Shaping a minibinder for a DUF1573 domain

The target is a DUF1573 domain-containing protein from Bacteroidota, and the sequence shown may be just one domain of it. Its binding site is a surface of strands and adjoining loops that mixes basic, polar and hydrophobic side chains.

Target sequence: MIHTMKNRFIPVLLIAVLLSGCSTGSEENAISKGIELYFEEPVHDYGELPKDGDGTWIFRCKNLGEEAIVINRVRSTCGCTVPQWPREPLEPGSTGEIVVKYNTAQTGTFMKSLYVYSTAANTPVKLQIKGKVLPEAS

The starting design is a helical minibinder of 90 residues: STYEEILEMLKEFKKKIREYDDDENRKIYKEALEEIRRLVKKKVKDDPIFLKIVLDEMDDVVSYDDDNMKDQLEDLLEFVEEMLEEELDD

Modelled complex:
């Protein structure tokens, strides 16, 4: 006699695990802290960039709140360009992109901040970019 | 106003650091930042969001070990000037 007969209970456990949504653990933590405009990766390290190289990065955000979020402004501590952020309201559960273009004409190590102002409860949100622009090879 | 006083001080300080062309004077830049930090804390204690932003950025400049502190300080001062000017234009 083998004890392998009660497979009928396993589907219930699998359903409960799926409903728990292990893939949303960082979002659940953010919600518990009152974060509405959520950035999973608020700090980006470019590492080493060539002089005059591509300094583009995209910060992705998500509205974890229950109301639409309007992003009013993005300020930066650098002369870098923020050519695009969502201008329409972000509906609950929707995602958006904030495009940053760091000016790689100037060499050296950098660490710069961006502040995202919005109607979200956690306004402003601080983002960071950092890296090092290498000099031209001589 | 208090914001106008701080803005004037920052503009004077920014002129002074542009006249220095000696990256070895990191101690001078750090001391100047501490003076500005003290003045900002004293003058804008009733604006906690502004104060937090400015103090966090000053900490970043001081703590980041890099050979370009003068340029980082200039960028910080321009950032704070822009914020102050927007407060005054309301």
């Amino acid at each position: 006699m083998i004890h392998t007969m009660k497979n009928r209970f396993i589907p219930v456990l699998l359903i409960a695990v799926l409903l728990s949504g292990c893939s949303t653990g960082s979002e659940e933590n953010a919600i518990s802290k009152g974060i509405e405009l959520y950035f999973e990766e608020p700090v980006h390290d470019y590492g080493e960039l060539p002089k005059d190289g591509d300094g583009t990065w995209i910060f992705r955000c998500k509205n974890l709140g229950e109301e639409a979020i309007v992003i009013n402004r993005v300020r930066s501590t650098c002369g870098c360009t923020v050519p695009q952020w969502p201008r329409e309201p972000l509906e609950p559960g929707s995602t958006g992109e904030i495009v940053v273009k760091y000016n790689t004409a100037q060499t050296g190590t950098f660490m710069k901040s961006l502040y995202v102002y919005s109607t979200a409860a956690n306004t402003p949100v601080k983002l960071q970019i950092k890296g090092k622009v290498l000099p031209e090879a001589s | 106003s208090t914001y106008e006083e701080i803005l004037e001080m920052l503009k004077e300080f920014k002129k002074k650091i542009r006249e220095y062309d000696d990256d070895e004077n990191r101690k001078i830049y750090k001391e100047a930042l501490e003076e500005i930090r003290r003045l900002v804390k004293k003058k804008v204690k009733d604006d906690p969001i502004f104060l937090k932003i400015v103090l966090d950025e000053m900490d970043d400049v001081v703590s980041y070990d890099d050979d370009n502190m003068k340029d980082q300080l200039e960028d910080l001062l321009e950032f704070v000037e822009e914020m102050l000017e927007e407060e005054l234009d309301d």

Every structure and outcome here is computed, and no affinity is measured. Each round mutates the working design, the best binder so far, and is judged against it. Mutated positions always belong to the binder, whose third and fourth helices and connecting loop face the target.

1. The first round puts arginine in place of Met83 and glutamine in place of Glu86. Met83 rests against target Arg75, while Glu86 forms salt bridges with target Arg73 and Arg75. Our model estimates that the pair greatly diminishes binding, and finds no reliable pose. Removing an acid and adding a positive charge beside these arginines probably turns attraction into repulsion.

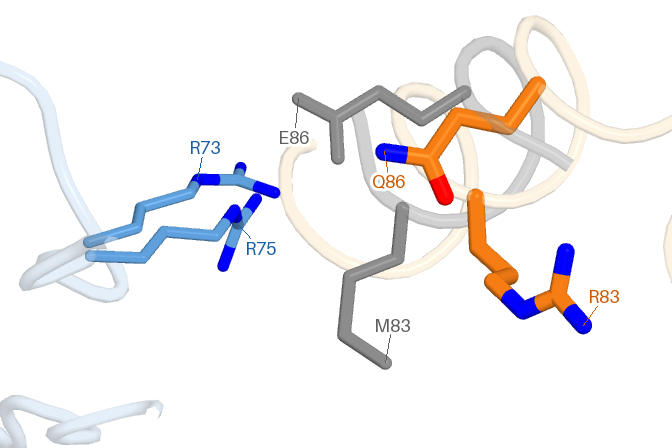
Arginine at 83 and glutamine at 86 near target Arg73 and Arg75, with old side chains gray, new ones orange and target residues blue. Throughout, dashed lines are the polar contacts of just the one model drawn; the text follows the consensus of the predictions, so the two can differ.

2. Tryptophan goes in place of Tyr64, which lies against target Thr109, Phe110 and Met111, and tyrosine in place of Gln72, which grazes that strand. Honestly, the prediction looks like a step backward. Trp64 loses Phe110 and Tyr72 makes only glancing contact, although binder Ile53 gains target Tyr117 and Pro124. The larger rings may shift the binder without fitting it better.

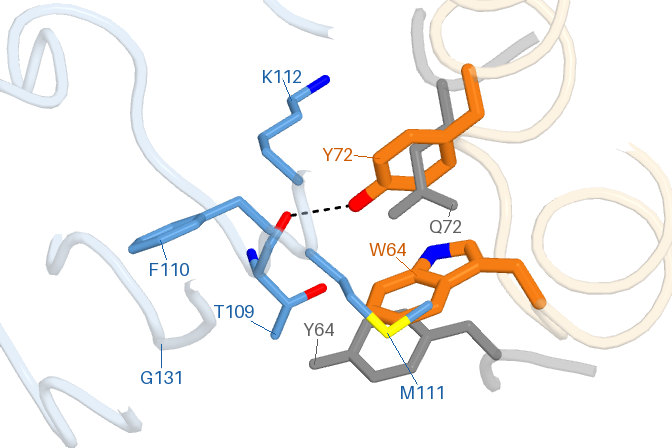
Tryptophan at 64 and tyrosine at 72 beside target Thr109 to Lys112.

3. Serine comes in place of Asp71, which hydrogen-bonds to target Gln106, and isoleucine in place of Leu88, which has no lasting target contact. The predicted effect on binding is neutral. Ser71 only brushes Gln106 and Ile88 stays uninvolved, so the aspartate's bond seems dispensable.

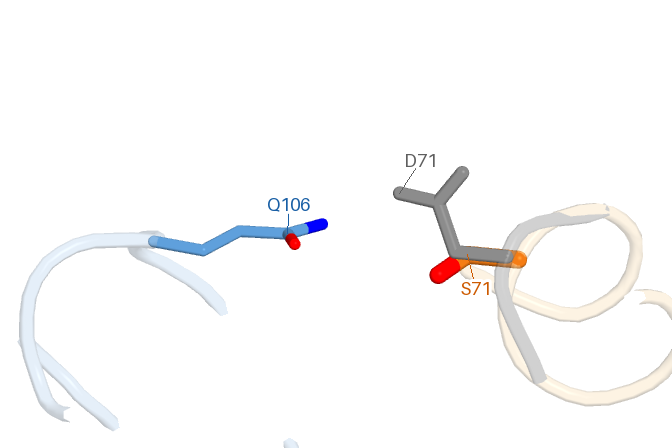
Serine in place of Asp71 near target Gln106.

4. This round tries aspartate in place of Glu57 and glycine in place of Asp71, the partner of target Gln106. Glu57 packs against target Thr77 and Tyr115, hydrogen-bonds to Ser113 and Tyr115, and pairs with Lys126. Applied to this binder, the mutations are predicted to be highly detrimental, leaving the pose uncertain. Aspartate keeps the charge but may be too short for this network, and glycine may loosen the fourth helix.

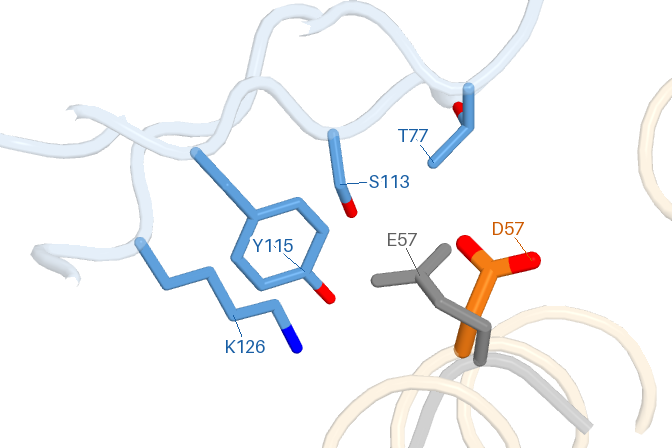
Aspartate in place of Glu57 among target Thr77, Ser113, Tyr115 and Lys126.

5. The mutations are threonine in place of Ile49, asparagine in place of Asp56, arginine in place of Asp75 and leucine in place of Glu86. On the target, Ile49 contacts Pro124, Asp56 grazes Lys126, Asp75 pairs with Lys112, and Glu86 with Arg73 and Arg75. Our model estimates much weaker binding, with no dependable placement. Stripping acids from a binder that faces lysines and arginines is the likely cost, compounded by a charge reversal.

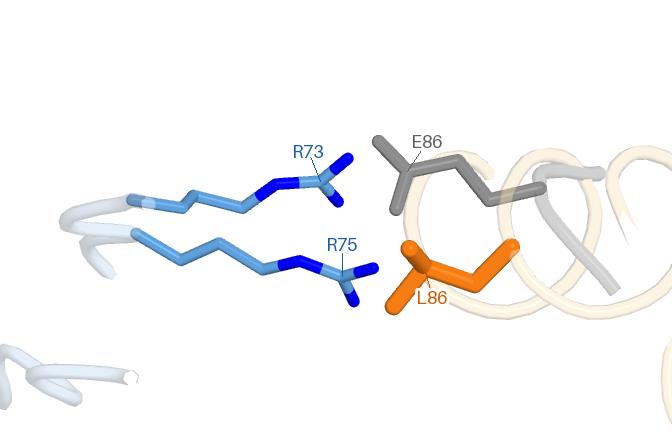
Leucine in place of Glu86, laid onto the earlier pose, beside target Arg73 and Arg75.

6. Leucine goes in place of Ile53, which contacts target Tyr115, and tryptophan in place of Phe79, which covers target Arg75, Ser76, Thr77 and Tyr115. This mutant looks like a step backward in the prediction. Leu53 keeps Tyr115 and adds Pro124, but Trp79 loses Arg75 and Ser76. The bulkier indole may sit less snugly than a phenyl ring.

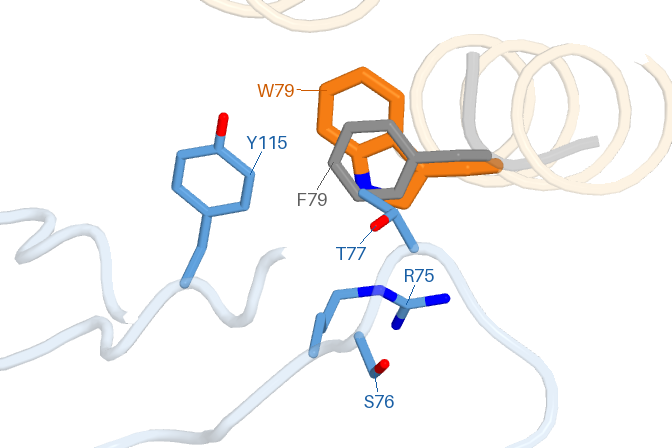
Tryptophan in place of Phe79 by target Arg75, Ser76, Thr77 and Tyr115.

7. Here threonine stands in place of Ile53, alanine in place of Glu57, and isoleucine in place of both Tyr64 and Glu86. The originals meet the target at Tyr115, the polar cluster around Ser113, the Thr109 to Met111 stretch and the arginine pair, respectively. The computed effect on binding is strongly negative, and no convincing complex emerges. Lost salt bridges and reduced packing could both contribute.

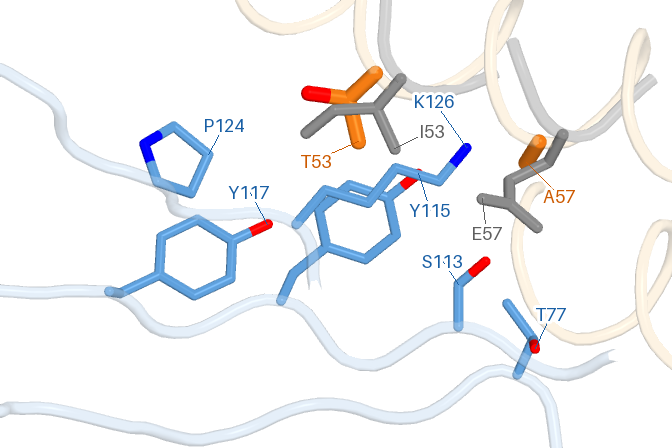
Alanine at 57 and threonine at 53, laid onto the earlier pose, near target Ser113, Tyr115 and Lys126.

8. The round puts glutamate in place of Asp56, serine in place of Asp71, asparagine in place of Gln72 and aspartate in place of Glu86. Asp56 and Gln72 only skim the target, Asp71 bonds to its Gln106, and Glu86 pairs with its arginines. The set is predicted to benefit binding and becomes the working design. Glu56 now forms a salt bridge with target Lys126, Asn72 hydrogen-bonds to Lys112, and Ser71 and Asp86 retain their predecessors' partners. Binder Asn68 also settles against target Gln106. Better-matched side-chain lengths may explain the gain, though no mutation is isolated.

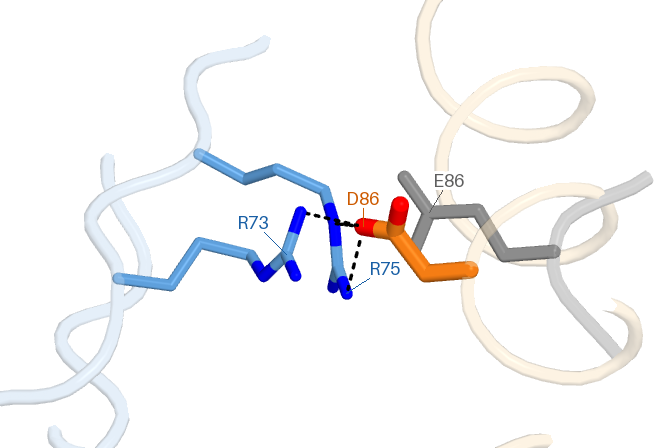
Aspartate in place of Glu86 beside target Arg73 and Arg75.

9. Next come arginine in place of Glu56, glutamine in place of Glu57, leucine in place of Phe79 and phenylalanine in place of Met83. Both glutamates pair with target Lys126, Phe79 spans target Arg75 to Thr77 and Tyr115, and Met83 touches Arg75. Our model estimates sharply diminished binding and cannot place the binder with confidence. Lys126 probably suffers from trading acidic neighbors for a basic one, while leucine lacks the flat aromatic face.

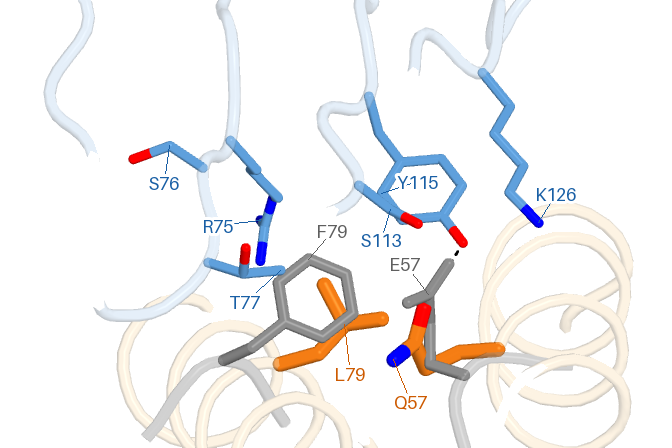
Glutamine at 57 and leucine at 79 near target Arg75, Thr77, Tyr115 and Lys126.

10. Alanine goes in place of Tyr64, which leans on target Thr109 to Met111, and isoleucine in place of the noncontacting Leu88. Honestly, the modelled result looks like a wash. Neither new residue holds on to the target, which suggests that the tyrosine contributes little despite its visible packing.

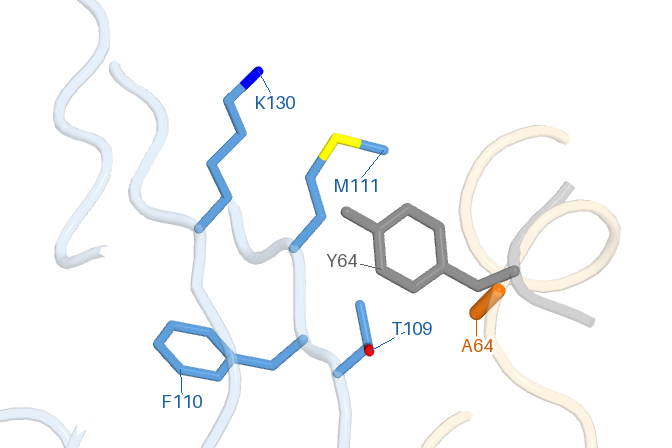
Alanine in place of Tyr64 near target Thr109, Phe110 and Met111.

11. This variant has tryptophan in place of Tyr64, tyrosine in place of Asp66, serine in place of Asp75 and valine in place of Phe79. Tyr64 and Asp66 meet the target around Thr109, Asp75 pairs with its Lys112, and Phe79 covers its Thr77 patch. The predicted effect on binding is severely negative, with no trustworthy pose. The missing acid and shrunken hydrophobic contact are plausible causes, as is crowding in the loop.

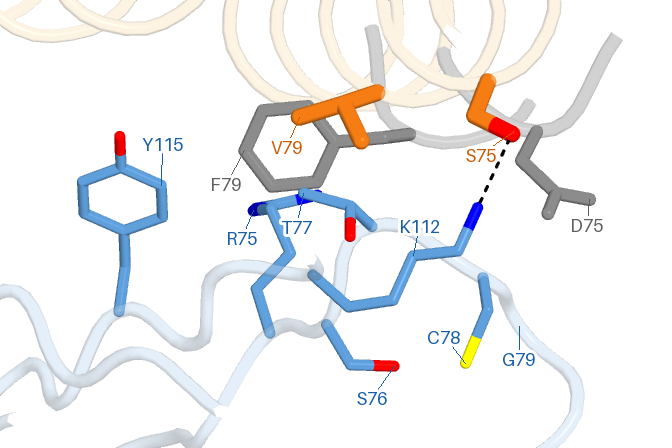
Valine at 79 and serine at 75 near target Thr77, Lys112 and Tyr115.

12. The round introduces histidine in place of Asp60, aspartate in place of both Tyr64 and Asn68, and alanine in place of Ser71. Asp60 contacts target Met111 and pairs with Lys126, and Tyr64 lies along the Met111 strand. Asn68 bonds to the backbone of target Thr107, and Ser71 to Gln106. These mutations are predicted to be very detrimental, and the pose becomes unreliable. Unlike asparagine, aspartate cannot donate a side-chain hydrogen bond, which may matter at 68, and histidine may fit poorly at 60.

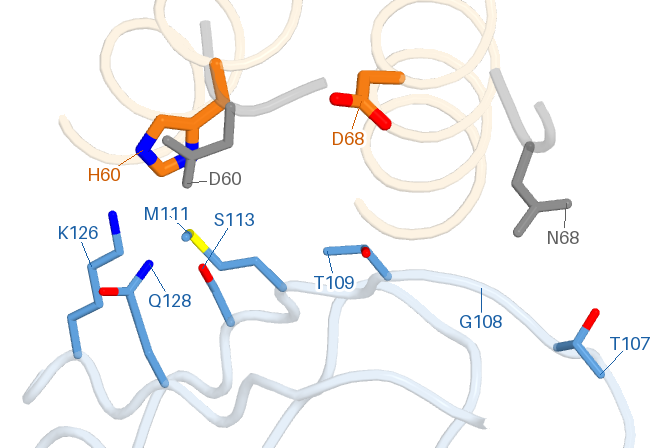
Histidine at 60 and aspartate at 68 near target Thr107, Met111 and Lys126.

13. Aspartate goes in place of Thr2, alanine in place of Val62, phenylalanine in place of Tyr64 and serine in place of Asp66. The first two make no sustained target contact, Tyr64 lies on target Thr109 to Met111, and Asp66 hydrogen-bonds to Thr109. Our model estimates essentially unchanged binding. Phe64 keeps Thr109 and Phe110 while Ser66 lets go, so this part of the binder's loop appears forgiving.

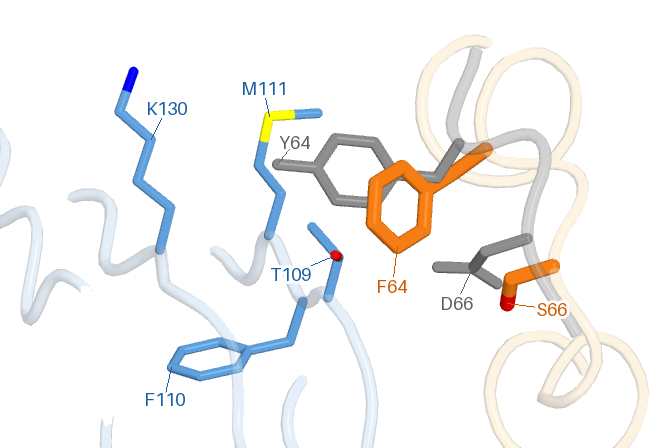
Phenylalanine at 64 and serine at 66 beside target Thr109 to Met111.

14. The mutations are lysine in place of Glu56, proline in place of Ser71, glutamate in place of Asp75 and glutamate in place of Asp86. The old residues engage target Lys126, Gln106, Lys112 and the arginine pair, respectively. The mutant looks like a step backward for predicted binding. Both new glutamates preserve the salt bridges, and Glu75 adds target Cys78. However, Lys56 scarcely reaches Lys126 and Pro71 touches Gln106 without a hydrogen bond, so charge reversal and helix strain are likelier explanations.

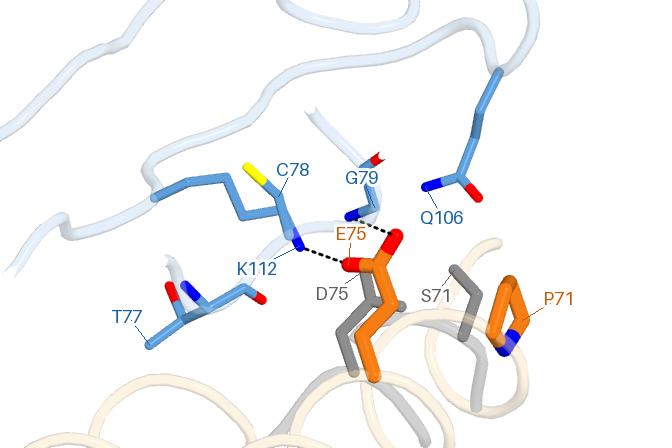
Glutamate at 75 and proline at 71 near target Cys78, Gln106 and Lys112.

15. Isoleucine comes in place of Arg26, which stays clear of the target, and glutamine in place of Asp60, which contacts target Met111 and pairs with Lys126. The computed effect on binding is positive, and both mutations enter the working design. Gln60 gives up the salt bridge but keeps the packing and hydrogen-bonds to the Met111 backbone and to target Gln128. A longer amide that both donates and accepts bonds seems to suit this strand, although an indirect contribution from the noncontacting Ile26 remains possible.

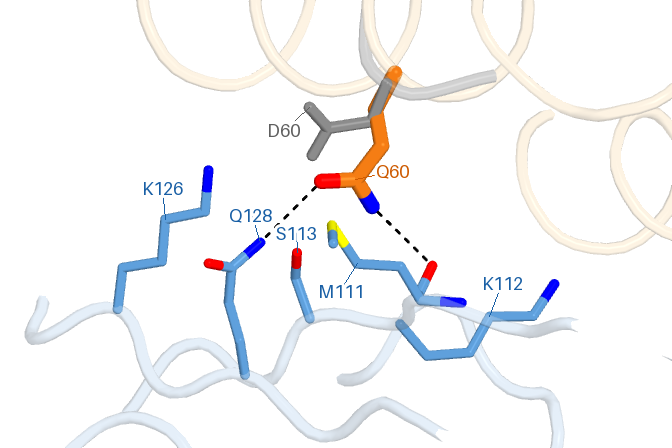
Glutamine in place of Asp60 among target Met111, Lys126 and Gln128.

16. This round tests phenylalanine in place of Glu57, the partner of target Ser113, Tyr115 and Lys126, and tryptophan in place of Glu82, which pairs with target Arg75. The combination is predicted to be strongly detrimental to binding, with no settled pose. Bulky rings probably cannot stand in for carboxylates at these polar spots.

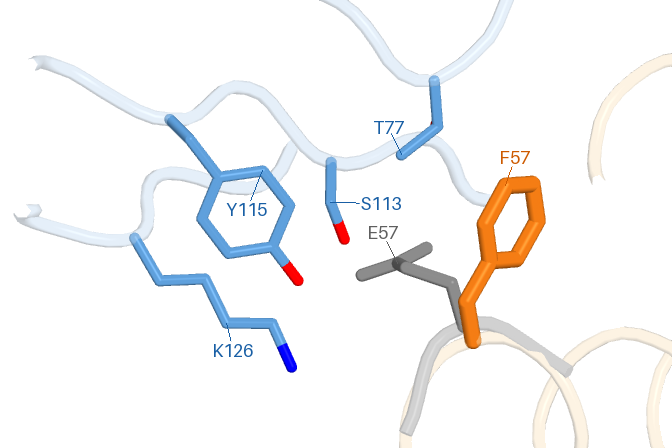
Phenylalanine in place of Glu57 among target Thr77, Ser113, Tyr115 and Lys126.

17. Phenylalanine goes in place of Lys43, and glutamine in place of Glu56, Tyr64 and Glu74. Glu56 pairs with target Lys126, Tyr64 now touches only target Met111, and the others lack steady contacts. Our model estimates that the set boosts binding, and it is carried forward. Gln64 hydrogen-bonds to the Met111 backbone, Gln56 merely skims Tyr115 and Lys126, and Phe43 and Gln74 remain outside the interface. The backbone bond may be the gain, but it is not tested alone. The salt bridge from 56 appears expendable.

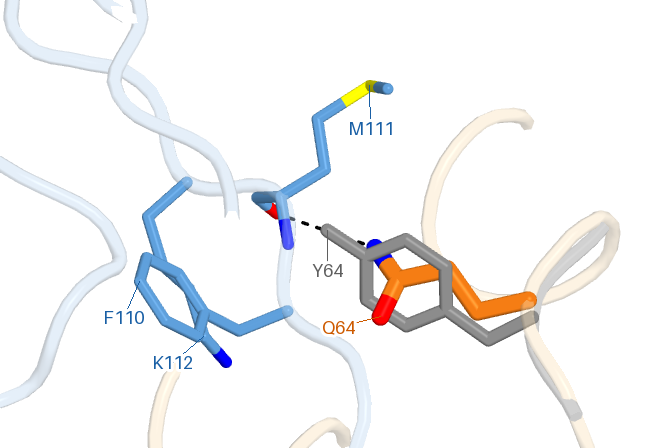
Glutamine in place of Tyr64 beside target Phe110, Met111 and Lys112.

18. The variant carries tryptophan in place of Ile49, lysine in place of Glu57, glutamate in place of Ser71 and tryptophan in place of Asp86. Ile49 grazes target Pro124, Glu57 engages the Lys126 cluster, Ser71 bonds to Gln106, and Asp86 pairs with the arginines. Honestly, the prediction looks like a long step backward, without a credible complex. Lys57 would face another lysine, and Trp86 offers the arginines no countercharge.

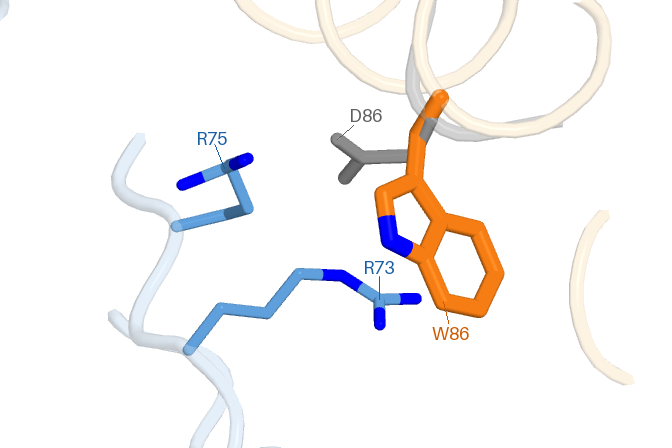
Tryptophan in place of Asp86, laid onto the earlier pose, beside target Arg73 and Arg75.

19. The round puts phenylalanine in place of Gln60, asparagine in place of Phe79, aspartate in place of Glu82 and isoleucine in place of Met83. Gln60 bonds to target Met111 and Gln128, Phe79 covers the Thr77 patch, Glu82 rests on Arg75, and Met83 brushes Tyr117. The predicted effect on binding is strongly negative, and the binder's position is unresolved. A ring at 60 and an amide at 79 probably give each spot the chemistry that suits the other.

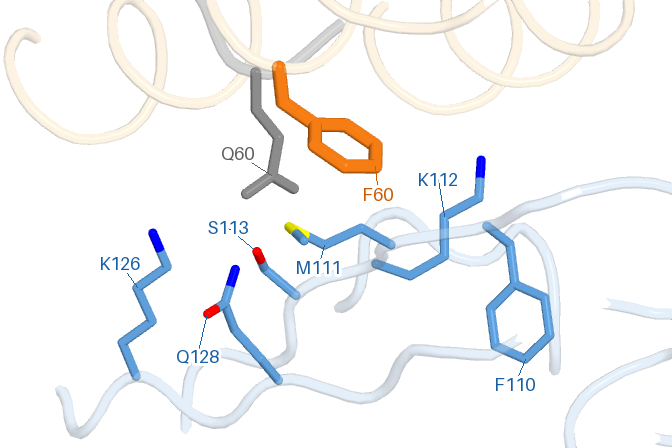
Phenylalanine in place of Gln60, laid onto the earlier pose, near target Met111, Lys126 and Gln128.

The best design overall is that of round 17, which also carries the mutations of rounds 8 and 15, except that Gln56 supersedes Glu56. It is predicted to bind far better than the start, with a confidently modelled interface.

Final sequence: STYEEILEMLKEFKKKIREYDDDENIKIYKEALEEIRRLVKKFVKDDPIFLKIVLQEMDQVVSQDDDNMKSNLQDLLEFVEEMLEDELDD

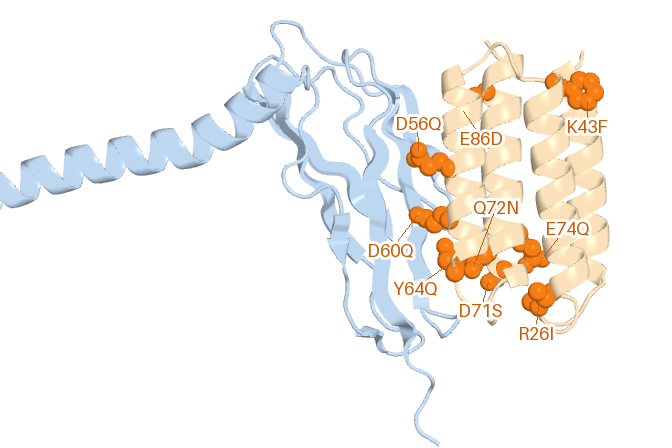
The final complex, with the target pale blue, the binder pale orange and side chains that differ from the start as orange spheres.

The predictions favor acids facing this target's basic residues: glutamate at binder position 57 for Ser113, Tyr115 and Lys126, aspartate at 75 for Lys112, and either acid at 86 for Arg73 and Arg75, with Glu82 alongside. They favor binder Phe79 over target Arg75 to Thr77 and Tyr115, supported by Ile53. Along the target's Gln106 to Lys112 stretch they prefer neutral hydrogen-bonding side chains: glutamine at 60 and 64 for the Met111 backbone, asparagine at 68 and 72, and serine at 71.

Binder positions 64, 66 and 88 tolerate some variety. The predictions disfavor replacing Glu57 or Phe79, removing the acids at 75 and 86, adding positive charge near the target's lysines and arginines, and putting bulky rings at polar contacts. Because every round combines mutations, each preference is an inference from the overall pattern.